# Changing an antibody Fv against a clostridial glutaredoxin-like protein

The target is an uncharacterized 8.6 kDa glutaredoxin-like protein from the rubredoxin operon of Clostridium pasteurianum.

Target sequence: MIKIYSTPTCPWCKKTKEYLKSKNIDFVDVNVADDMKEREEMRSLSKQSGVPVINIDGNIIVGFNKAEIDKLIEK

Starting antibody Fv: VH: EVQLVQSGAEVKKPGESLKISCKGSGYTFTDYLIGWVRQMPGKGLEWMGMIYPGDSETYYSEKFKVQVTISADKSISTAYLQWSSLKASDTAMYYCARVTVNKFNIMDYWGQGTLVTVSS VL: DIVMTQTPLSLSVTPGQPASISCRSSQSLEYYGLGDVLHWYLQKPGQSPQLLIYEVSLRASGVPDRFSGSGSGTDFTLKISRVEAEDVGVYYCMQSLQYPPTFGQGTKVEIK

Predicted starting complex, target first:
Amino acid sequence: MIKIYSTPTCPWCKKTKEYLKSKNIDFVDVNVADDMKEREEMRSLSKQSGVPVINIDGNIIVGFNKAEIDKLIEK
Amino acid sequence: EVQLVQSGAEVKKPGESLKISCKGSGYTFTDYLIGWVRQMPGKGLEWMGMIYPGDSETYYSEKFKVQVTISADKSISTAYLQWSSLKASDTAMYYCARVTVNKFNIMDYWGQGTLVTVSS
Amino acid sequence: DIVMTQTPLSLSVTPGQPASISCRSSQSLEYYGLGDVLHWYLQKPGQSPQLLIYEVSLRASGVPDRFSGSGSGTDFTLKISRVEAEDVGVYYCMQSLQYPPTFGQGTKVEIK
């Protein structure tokens, strides 16, 4: 399962979602601007507060790290 | 170990062109942005702009948008800052920095700086 | 542009004593309850700037715990609990909430 922690005004969050859509990859988009529980989960997993944070099958990526995303989705 | 290594100091005359470089190593170059920061003699830091080498998209401060060109060659993990026509007021130290690709845009590693001196 | 204002601009400290640097922004740096988008950099004499504190209070790798950051909204503080000789240099706050990112003027810390 792929989960993206994002906010509505984050251009890198938009870029991440567009990239995964272009690869026909399903993901859950979580708006952390509106959801305190999800914000705290994101902070716990990533140890920081910047968005996006991407969880790919338990692997945590902080930011739009395209090469790291590619490694995890190409399997 | 993450390193950003910049090209050497330059002494130029007004009207000359210049391209300075910043080579990244010890990390995946296309996973980060490269930003450029100016420090005029005896002054503070000014953010100039940045590039995402993954797609070559550039972002400029309005102050610098027509003054410089930022580019990258991801095949050699190198970013560039370029002037088509230098002015004496371009005399400064220029730093590159690695920037996180997230909302916070944190400059976590910096190059050693390139001193550019423009005098007639 | 968001204007970042540091006080004092210069600070002379007896070794072993605390130091405090204020940084104020022209508008709130809060981002959706995710915290404030405010960072601190140190430029030691003759060196490049280095990341010291990010997200107001998180220490960068290798930064000693005598450095701490606090604040919210428009009002932020960097503290050094016991100043050492290696802490001399110019400290800059920086916001990256809005484009373009902007730095404070810098606070020069010296040993007296």
């Amino acid at each position: 399962m792929i989960k993206i922690y994002s906010t509505p005004t984050c251009p890198w969050c938009k870029k991440t979602k567009e990239y995964l859509k272009s690869k026909n990859i399903d993901f859950v988009d979580v708006n952390v601007a509106d959801d305190m529980k999800e914000r705290e989960e994101m902070r716990s997993l990533s140890k920081q507060s910047g968005v996006p944070v991407i969880n790919i099958d338990g692997n945590i990526i902080v930011g739009f790290n395209k090469a790291e995303i590619d490694k995890l989705i190409e399997k | 170990e993450v390193q950003l290594v910049q090209s050497g100091a330059e002494v130029k005359k007004p009207g000359e062109s210049l391209k300075i470089s910043c080579k990244g190593s010890g990390y995946t170059f296309t996973d980060y942005l490269i930003g450029w920061v100016r420090q005029m003699p005896g002054k503070g830091l000014e953010w100039m702009g940045m590039i995402y080498p993954g797609d070559s998209e550039t972002y400029y401060s309005e102050k610098f948008k027509v003054q410089v060109t930022i580019s990258a060659d991801k095949s050699i993990s190198t970013a560039y800052l370029q002037w088509s026509s230098l002015k004496a007021s371009d005399t400064a130290m220029y730093y590159c920095a690695r920037v996180t690709v997230n909302k916070f845009n944190i400059m976590d590693y910096w190059g050693q700086g390139t001193l550019v001196t423009v005098s007639s | 542009d968001i204007v970042m204002t540091q006080t004092p601009l210069s600070l002379s400290v007896t070794p072993g004593q605390p130091a405090s640097i204020s940084c104020r922004s022209s508008q709130s740096l809060e981002y959706y309850g995710l915290g404030d988008v405010l960072h601190w950099y140190l430029q030691k004499p003759g060196q490049s700037p280095q990341l010291l504190i990010y997200e107001v209070s998180l220490r960068a790798s290798g930064v000693p715990d005598r450095f701490s950051g606090s604040g919210s909204g428009t009002d932020f503080t960097l503290k050094i609990s016991r100043v050492e000789a290696e802490d001399v240099g110019v400290y800059y706050c920086m916001q990256s909430l809005q484009y373009p990112p902007t730095f404070g003027q810098g606070t020069k810390v010296e040993i007296k």

The site includes the target's stretch from T7 to K15, a patch around V32 and R39, the loop from Q48 to P52, and the segment from V62 to E68. Binder residues carry H: for the heavy chain or L: for the light chain, and target residues have no prefix. Numbering is sequential along each chain.

All structures and binding outcomes here come from a structure prediction model, and none has been measured in an experiment. Each step makes one change to the working design, the best one so far.

## Step 1: H:V101->T

What happens when a valine in CDR-H3 becomes threonine? Predicted affinity is higher, and the change enters the working design. Valine rests against W12 and F64 and shares a backbone hydrogen bond with F64. Threonine keeps all of this and adds hydrogen bonds to N65 and the F64 backbone. Its hydroxyl probably satisfies nearby polar groups without altering the shape much.

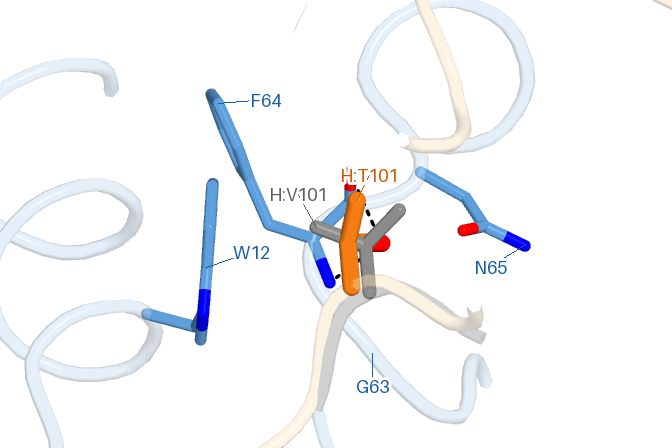
H:V101->T, with the old side chain in gray, the new one in orange, and target residues W12, G63, F64 and N65 in blue. Dashes in these pictures mark polar contacts in a single prediction; a bond that most other predictions lack is treated as absent in the text.

## Step 2: H:L33->F

How does phenylalanine fare in place of this CDR-H1 leucine? Predicted binding is much weaker, so leucine stays. Both side chains touch W12, but with phenylalanine, H:Y52 and H:T101 lose contact with that tryptophan while H:M50 gains it. The larger ring may disturb how its neighbors fit around W12.

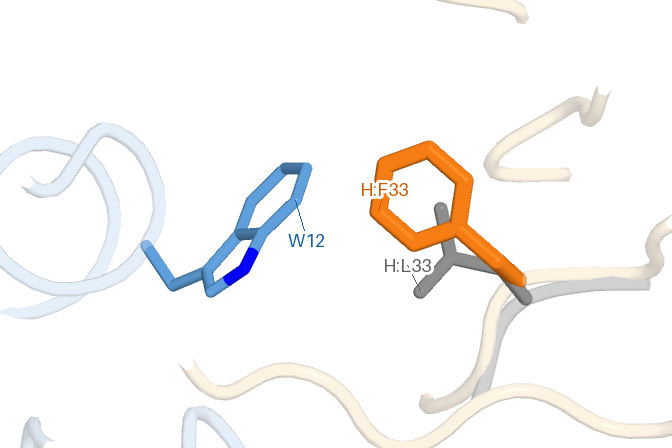
H:L33->F beside target residue W12.

## Step 3: H:D31->N

What follows from turning a CDR-H1 aspartate into its neutral amide? The change is expected to hurt and is dropped. Aspartate lies against N65 and A67 and hydrogen bonds to the backbone of K66 and A67. Asparagine touches and bonds to N65 alone. A carboxylate suits the exposed NH groups at the start of a helix, which may explain the loss.

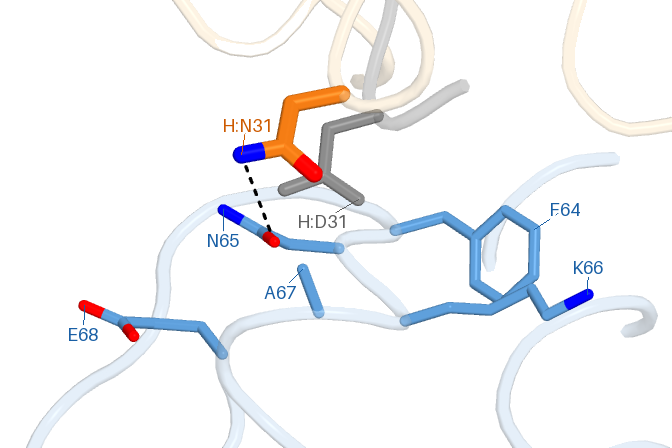
H:D31->N with the target segment from F64 to E68.

## Step 4: H:K103->P

What does proline do in place of this CDR-H3 lysine? It is predicted to be very harmful, and lysine remains. Lysine touches C10 and forms a backbone hydrogen bond with V51. Proline touches both residues but loses that bond. Its lack of a backbone NH is a likely cause, and its ring may also constrain the loop.

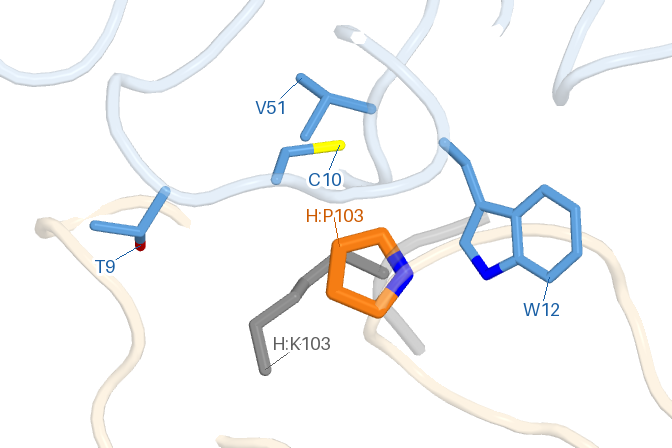
H:K103->P near target residues T9, C10, W12 and V51.

## Step 5: L:L34->E

What if a CDR-L1 leucine becomes glutamate? Predicted affinity is far lower, so the change is discarded. Leucine nestles against V32 and R39 while its backbone hydrogen bonds to R43 and S49. Glutamate gives these up and touches only V51. Despite the nearby arginines, this spot seems to suit a nonpolar side chain.

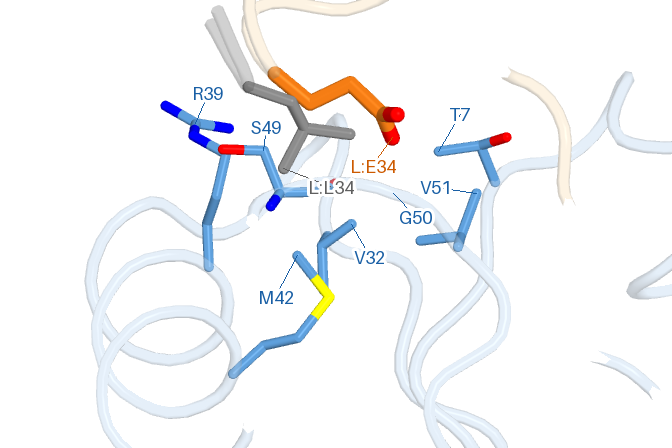
L:L34->E among target residues V32, R39, S49 and V51.

## Step 6: H:D55->W

How does tryptophan compare with aspartate in CDR-H2? Predicted binding is weaker, and aspartate is retained. The swap trades a salt bridge with K15 for contact with Y19, F64 and K66. The added surface apparently does not make up for the lost charge pair and the accompanying shifts, which include H:T101 parting from W12.

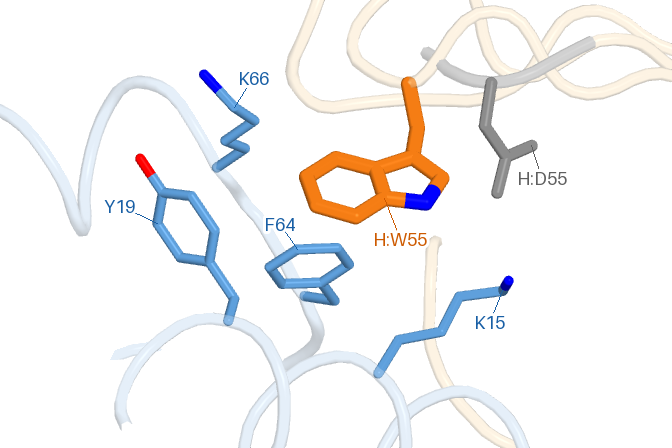
H:D55->W with target residues K15, Y19, F64 and K66.

## Step 7: L:E55->H

What is the effect of histidine at this CDR-L2 glutamate? It is predicted to be harmful and is not kept. Glutamate sits against S49 and hydrogen bonds to its backbone, whereas histidine only grazes it. Farther away, H:D31 loses its bond to the K66 backbone. The shorter ring probably cannot reproduce the carboxylate's hold on the target loop.

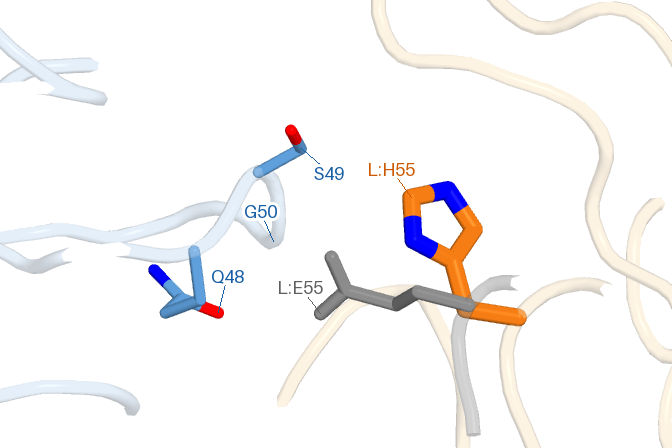
L:E55->H next to target residues Q48, S49 and G50.

## Step 8: H:Y32->V

What comes of shrinking a CDR-H1 tyrosine to valine? Predicted affinity is lower, so tyrosine stays. It only brushes N65, and valine makes no lasting contact with the target. However, neighboring H:D31 loses its bonds to the K66 and A67 backbone. This suggests that the tyrosine works indirectly, by supporting the loop's shape.

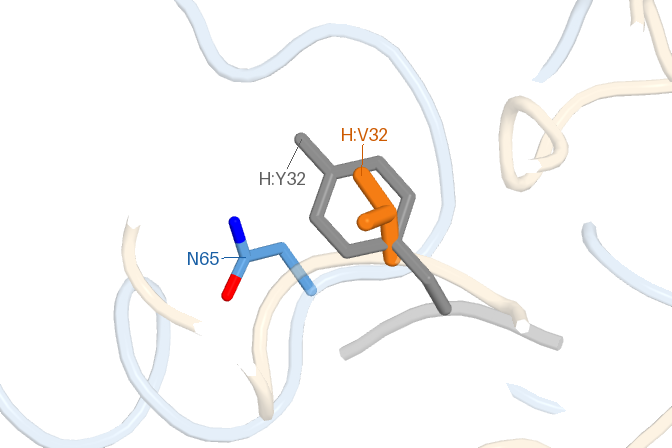
H:Y32->V near target residue N65.

## Step 9: H:D31->Y

How does the design respond to tyrosine at the CDR-H1 aspartate? The change is expected to hurt badly and is set aside. Tyrosine lies along N65, A67 and E68 and hydrogen bonds to K71, but the bonds to the K66 and A67 backbone disappear. H:Y52 and H:T101 also leave W12. A longer reach seems a poor substitute for holding the helix backbone.

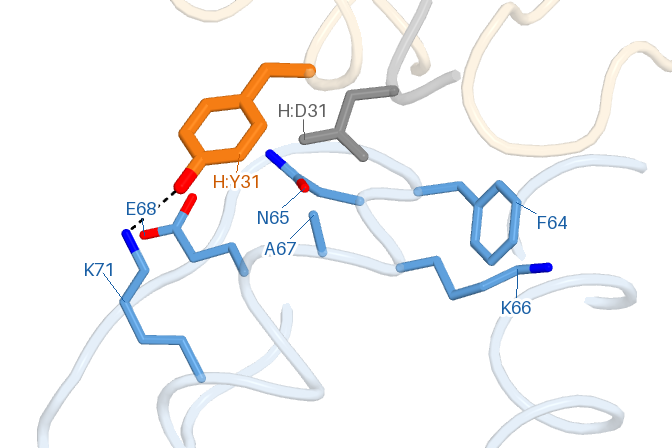
H:D31->Y with target residues N65, K66, A67, E68 and K71.

## Step 10: H:L33->I

What happens when the CDR-H1 leucine becomes its isomer, isoleucine? Predicted binding is weaker, and the working design keeps leucine. Both touch W12, and H:Y52 gains contact with K15, so the contacts do not explain the result. Taken with phenylalanine, it hints that leucine's particular shape matters.

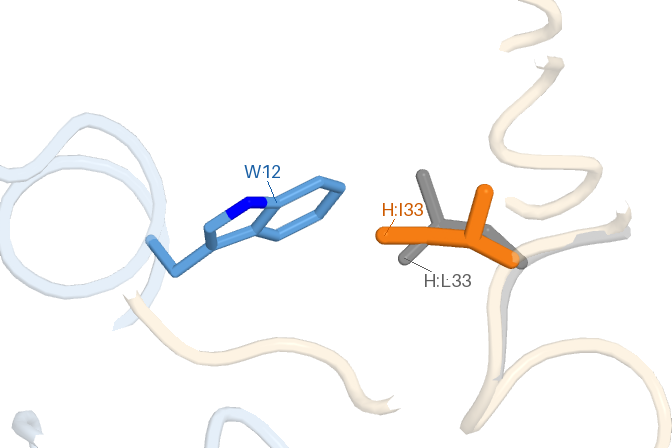
H:L33->I beside target residue W12.

## Step 11: L:Y32->D

What does aspartate do in place of this CDR-L1 tyrosine? It is predicted to be helpful and is carried forward. Tyrosine leans on T7 and A33, while aspartate keeps A33 and hydrogen bonds to T9. Nearby, L:L34 now reaches T7 and the L:G33 backbone bonds to R39. The benefit could come from the new bonds, or from the loop settling once the ring is gone.

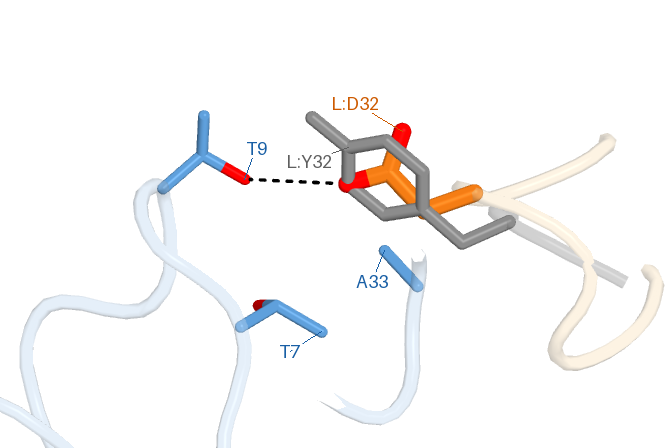
L:Y32->D with target residues T7, T9 and A33.

## Step 12: L:L34->W

How does tryptophan fare at the CDR-L1 leucine? Predicted affinity is much lower, and leucine remains. In the working design, leucine fits among T7, V32, R39, S49 and V51. With tryptophan, the binder cannot be placed reliably, so its contacts are unknown. The ring may simply be too large for this hollow.

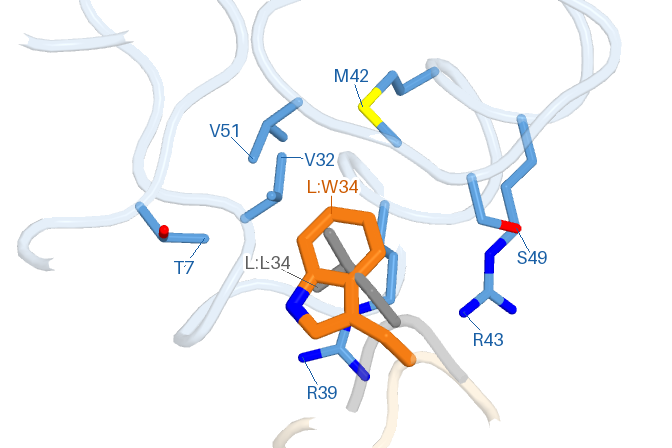
L:L34->W with target residues T7, V32, R39, S49 and V51.

## Step 13: H:K103->I

What if the CDR-H3 lysine becomes isoleucine? The change is predicted to be harmless but brings no clear gain, so lysine stays. Isoleucine preserves the C10 contact and the backbone bond with V51, and also rests against V51. Set beside proline, this suggests that the backbone bond matters more than the positive charge.

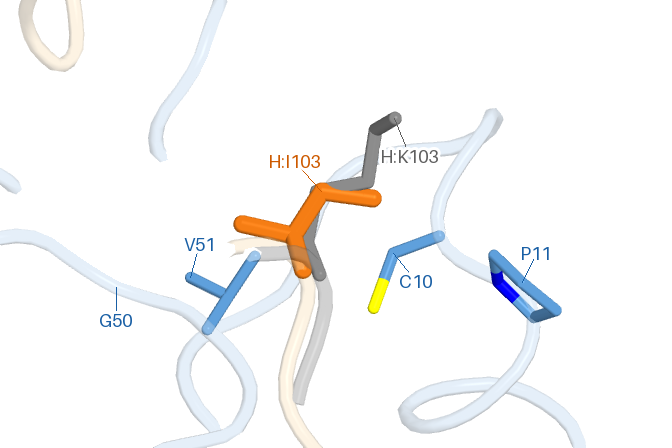
H:K103->I near target residues C10, P11, G50 and V51.

## Step 14: H:T101->L

What follows from replacing the CDR-H3 threonine with leucine? Predicted binding is far weaker, and threonine is kept. Leucine touches W12, G63, F64 and N65 and forms backbone bonds with G63 and F64, but it has no hydroxyl to bond with. H:D31 also loses its bonds to the K66 and A67 backbone. The extra bulk probably shifts this segment relative to CDR-H1.

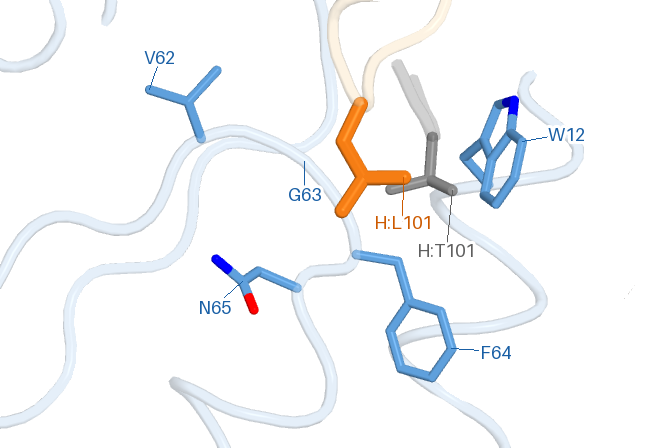
H:T101->L with target residues W12, G63, F64 and N65.

## Step 15: L:D32->L

How does leucine compare with the new CDR-L1 aspartate? Predicted affinity is higher, and leucine joins the working design. It gives up the hydrogen bond to T9, keeps A33 and restores contact with T7, so the T9 bond appears dispensable. Tyrosine touches the same residues, so contacts alone do not explain the order. Leucine may offer nonpolar contact without the ring's bulk.

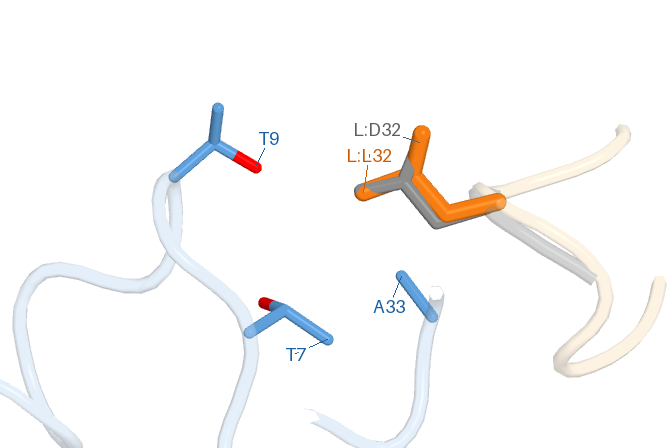
L:D32->L beside target residues T7, T9 and A33.

## Step 16: H:T101->V

What happens if the CDR-H3 threonine now returns to valine? The reversal is expected to hurt, and threonine stays. Valine retains the W12 and F64 contacts and the backbone pairing, but loses the side-chain bond to the F64 backbone. Threonine no longer bonds to N65 in this working design, which points to the F64 bond as its likelier advantage.

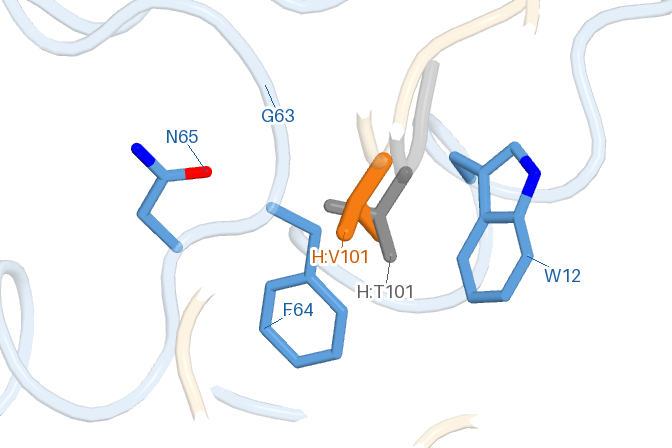
H:T101->V with target residues W12, G63, F64 and N65.

## Step 17: H:N102->I

What is the effect of isoleucine at this CDR-H3 asparagine? Predicted affinity is far lower, so asparagine is retained. It lightly skirts W12, Q48, G50, V51, P52, V62 and G63, whereas isoleucine presses on V51 and V62, and L:L34 loses contact with S49. These contacts do not readily explain so large a loss. Asparagine may support a loop shape that a beta-branched residue resists.

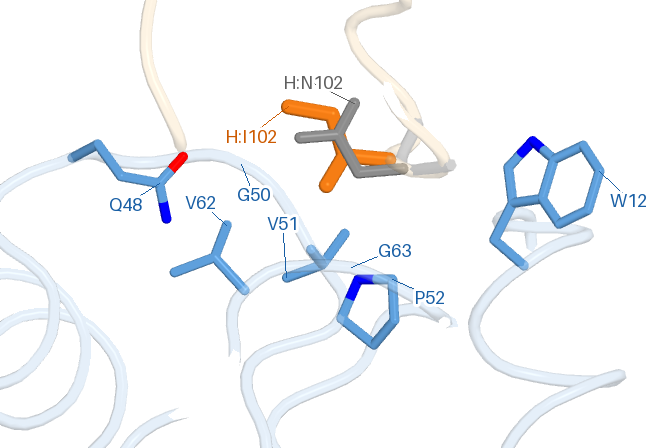
H:N102->I among target residues W12, Q48, V51, P52 and V62.

## Step 18: H:D31->S

How does serine fare at the CDR-H1 aspartate? It is predicted to be very harmful and is dropped. Serine touches N65 and hydrogen bonds to it and to the A67 backbone, but loses the K66 bond and the close fit against A67. As with asparagine and tyrosine, a neutral side chain seems unable to replace the carboxylate.

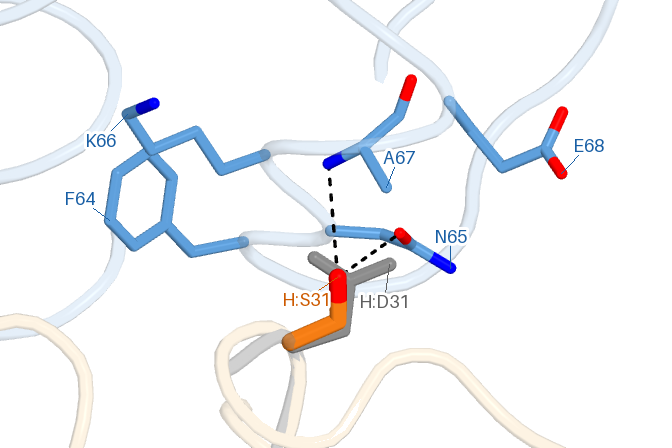
H:D31->S with the target segment from F64 to E68.

## Step 19: L:L32->M

What comes of exchanging the new CDR-L1 leucine for methionine? Predicted binding is about the same, and leucine stays. Both lie against T7 and A33, which suggests that this patch accepts more than one medium-sized nonpolar side chain.

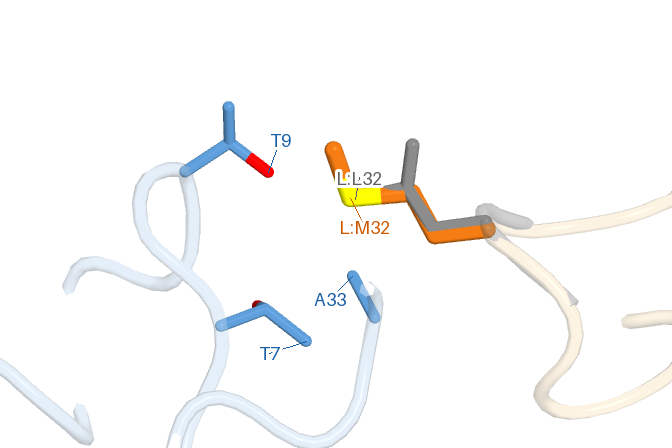
L:L32->M beside target residues T7, T9 and A33.

## The resulting design

The best design overall is the one from step 15, which differs from the start by H:V101->T and L:Y32->L. Its predicted binding is much stronger than the starting design's, and its interface is modelled with confidence.

Final sequence: VH: EVQLVQSGAEVKKPGESLKISCKGSGYTFTDYLIGWVRQMPGKGLEWMGMIYPGDSETYYSEKFKVQVTISADKSISTAYLQWSSLKASDTAMYYCARVTTNKFNIMDYWGQGTLVTVSS VL: DIVMTQTPLSLSVTPGQPASISCRSSQSLEYLGLGDVLHWYLQKPGQSPQLLIYEVSLRASGVPDRFSGSGSGTDFTLKISRVEAEDVGVYYCMQSLQYPPTFGQGTKVEIK

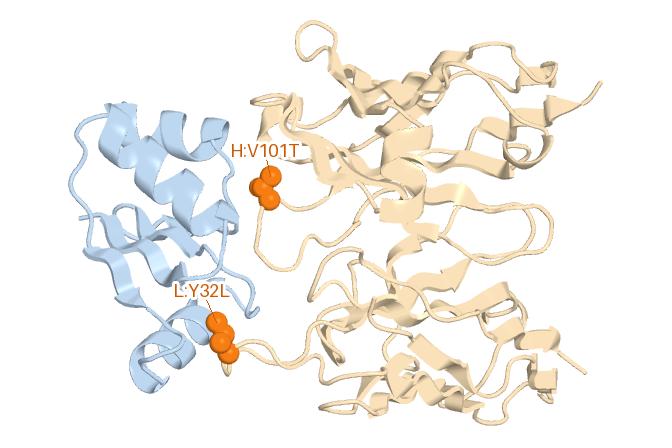
The whole final complex, with the target in pale blue, the binder in pale orange, and the side chains that differ from the start as orange spheres.

## What this target wants from a binder

The predictions favor hydrogen bonds to the target's backbone. Aspartate at H:31 holds K66 and A67, threonine at H:101 holds F64, and glutamate at L:55 holds S49. H:103 pairs with V51 through its own backbone and accepts lysine or isoleucine, but not proline.

On the nonpolar patches, they favor side chains of moderate size: leucine at H:33 against W12, leucine at L:34 near V32 and V51, and leucine or methionine at L:32 against T7 and A33. Opposite K15, they prefer aspartate to tryptophan at H:55. H:E57 also pairs with K15, though no step tests it.

The predictions argue against removing the charge at H:31, putting glutamate at L:34, or adding bulk at H:33, H:101 or L:34. They also favor keeping H:Y32 and H:N102, which hardly meet the target but may shape the loops that do.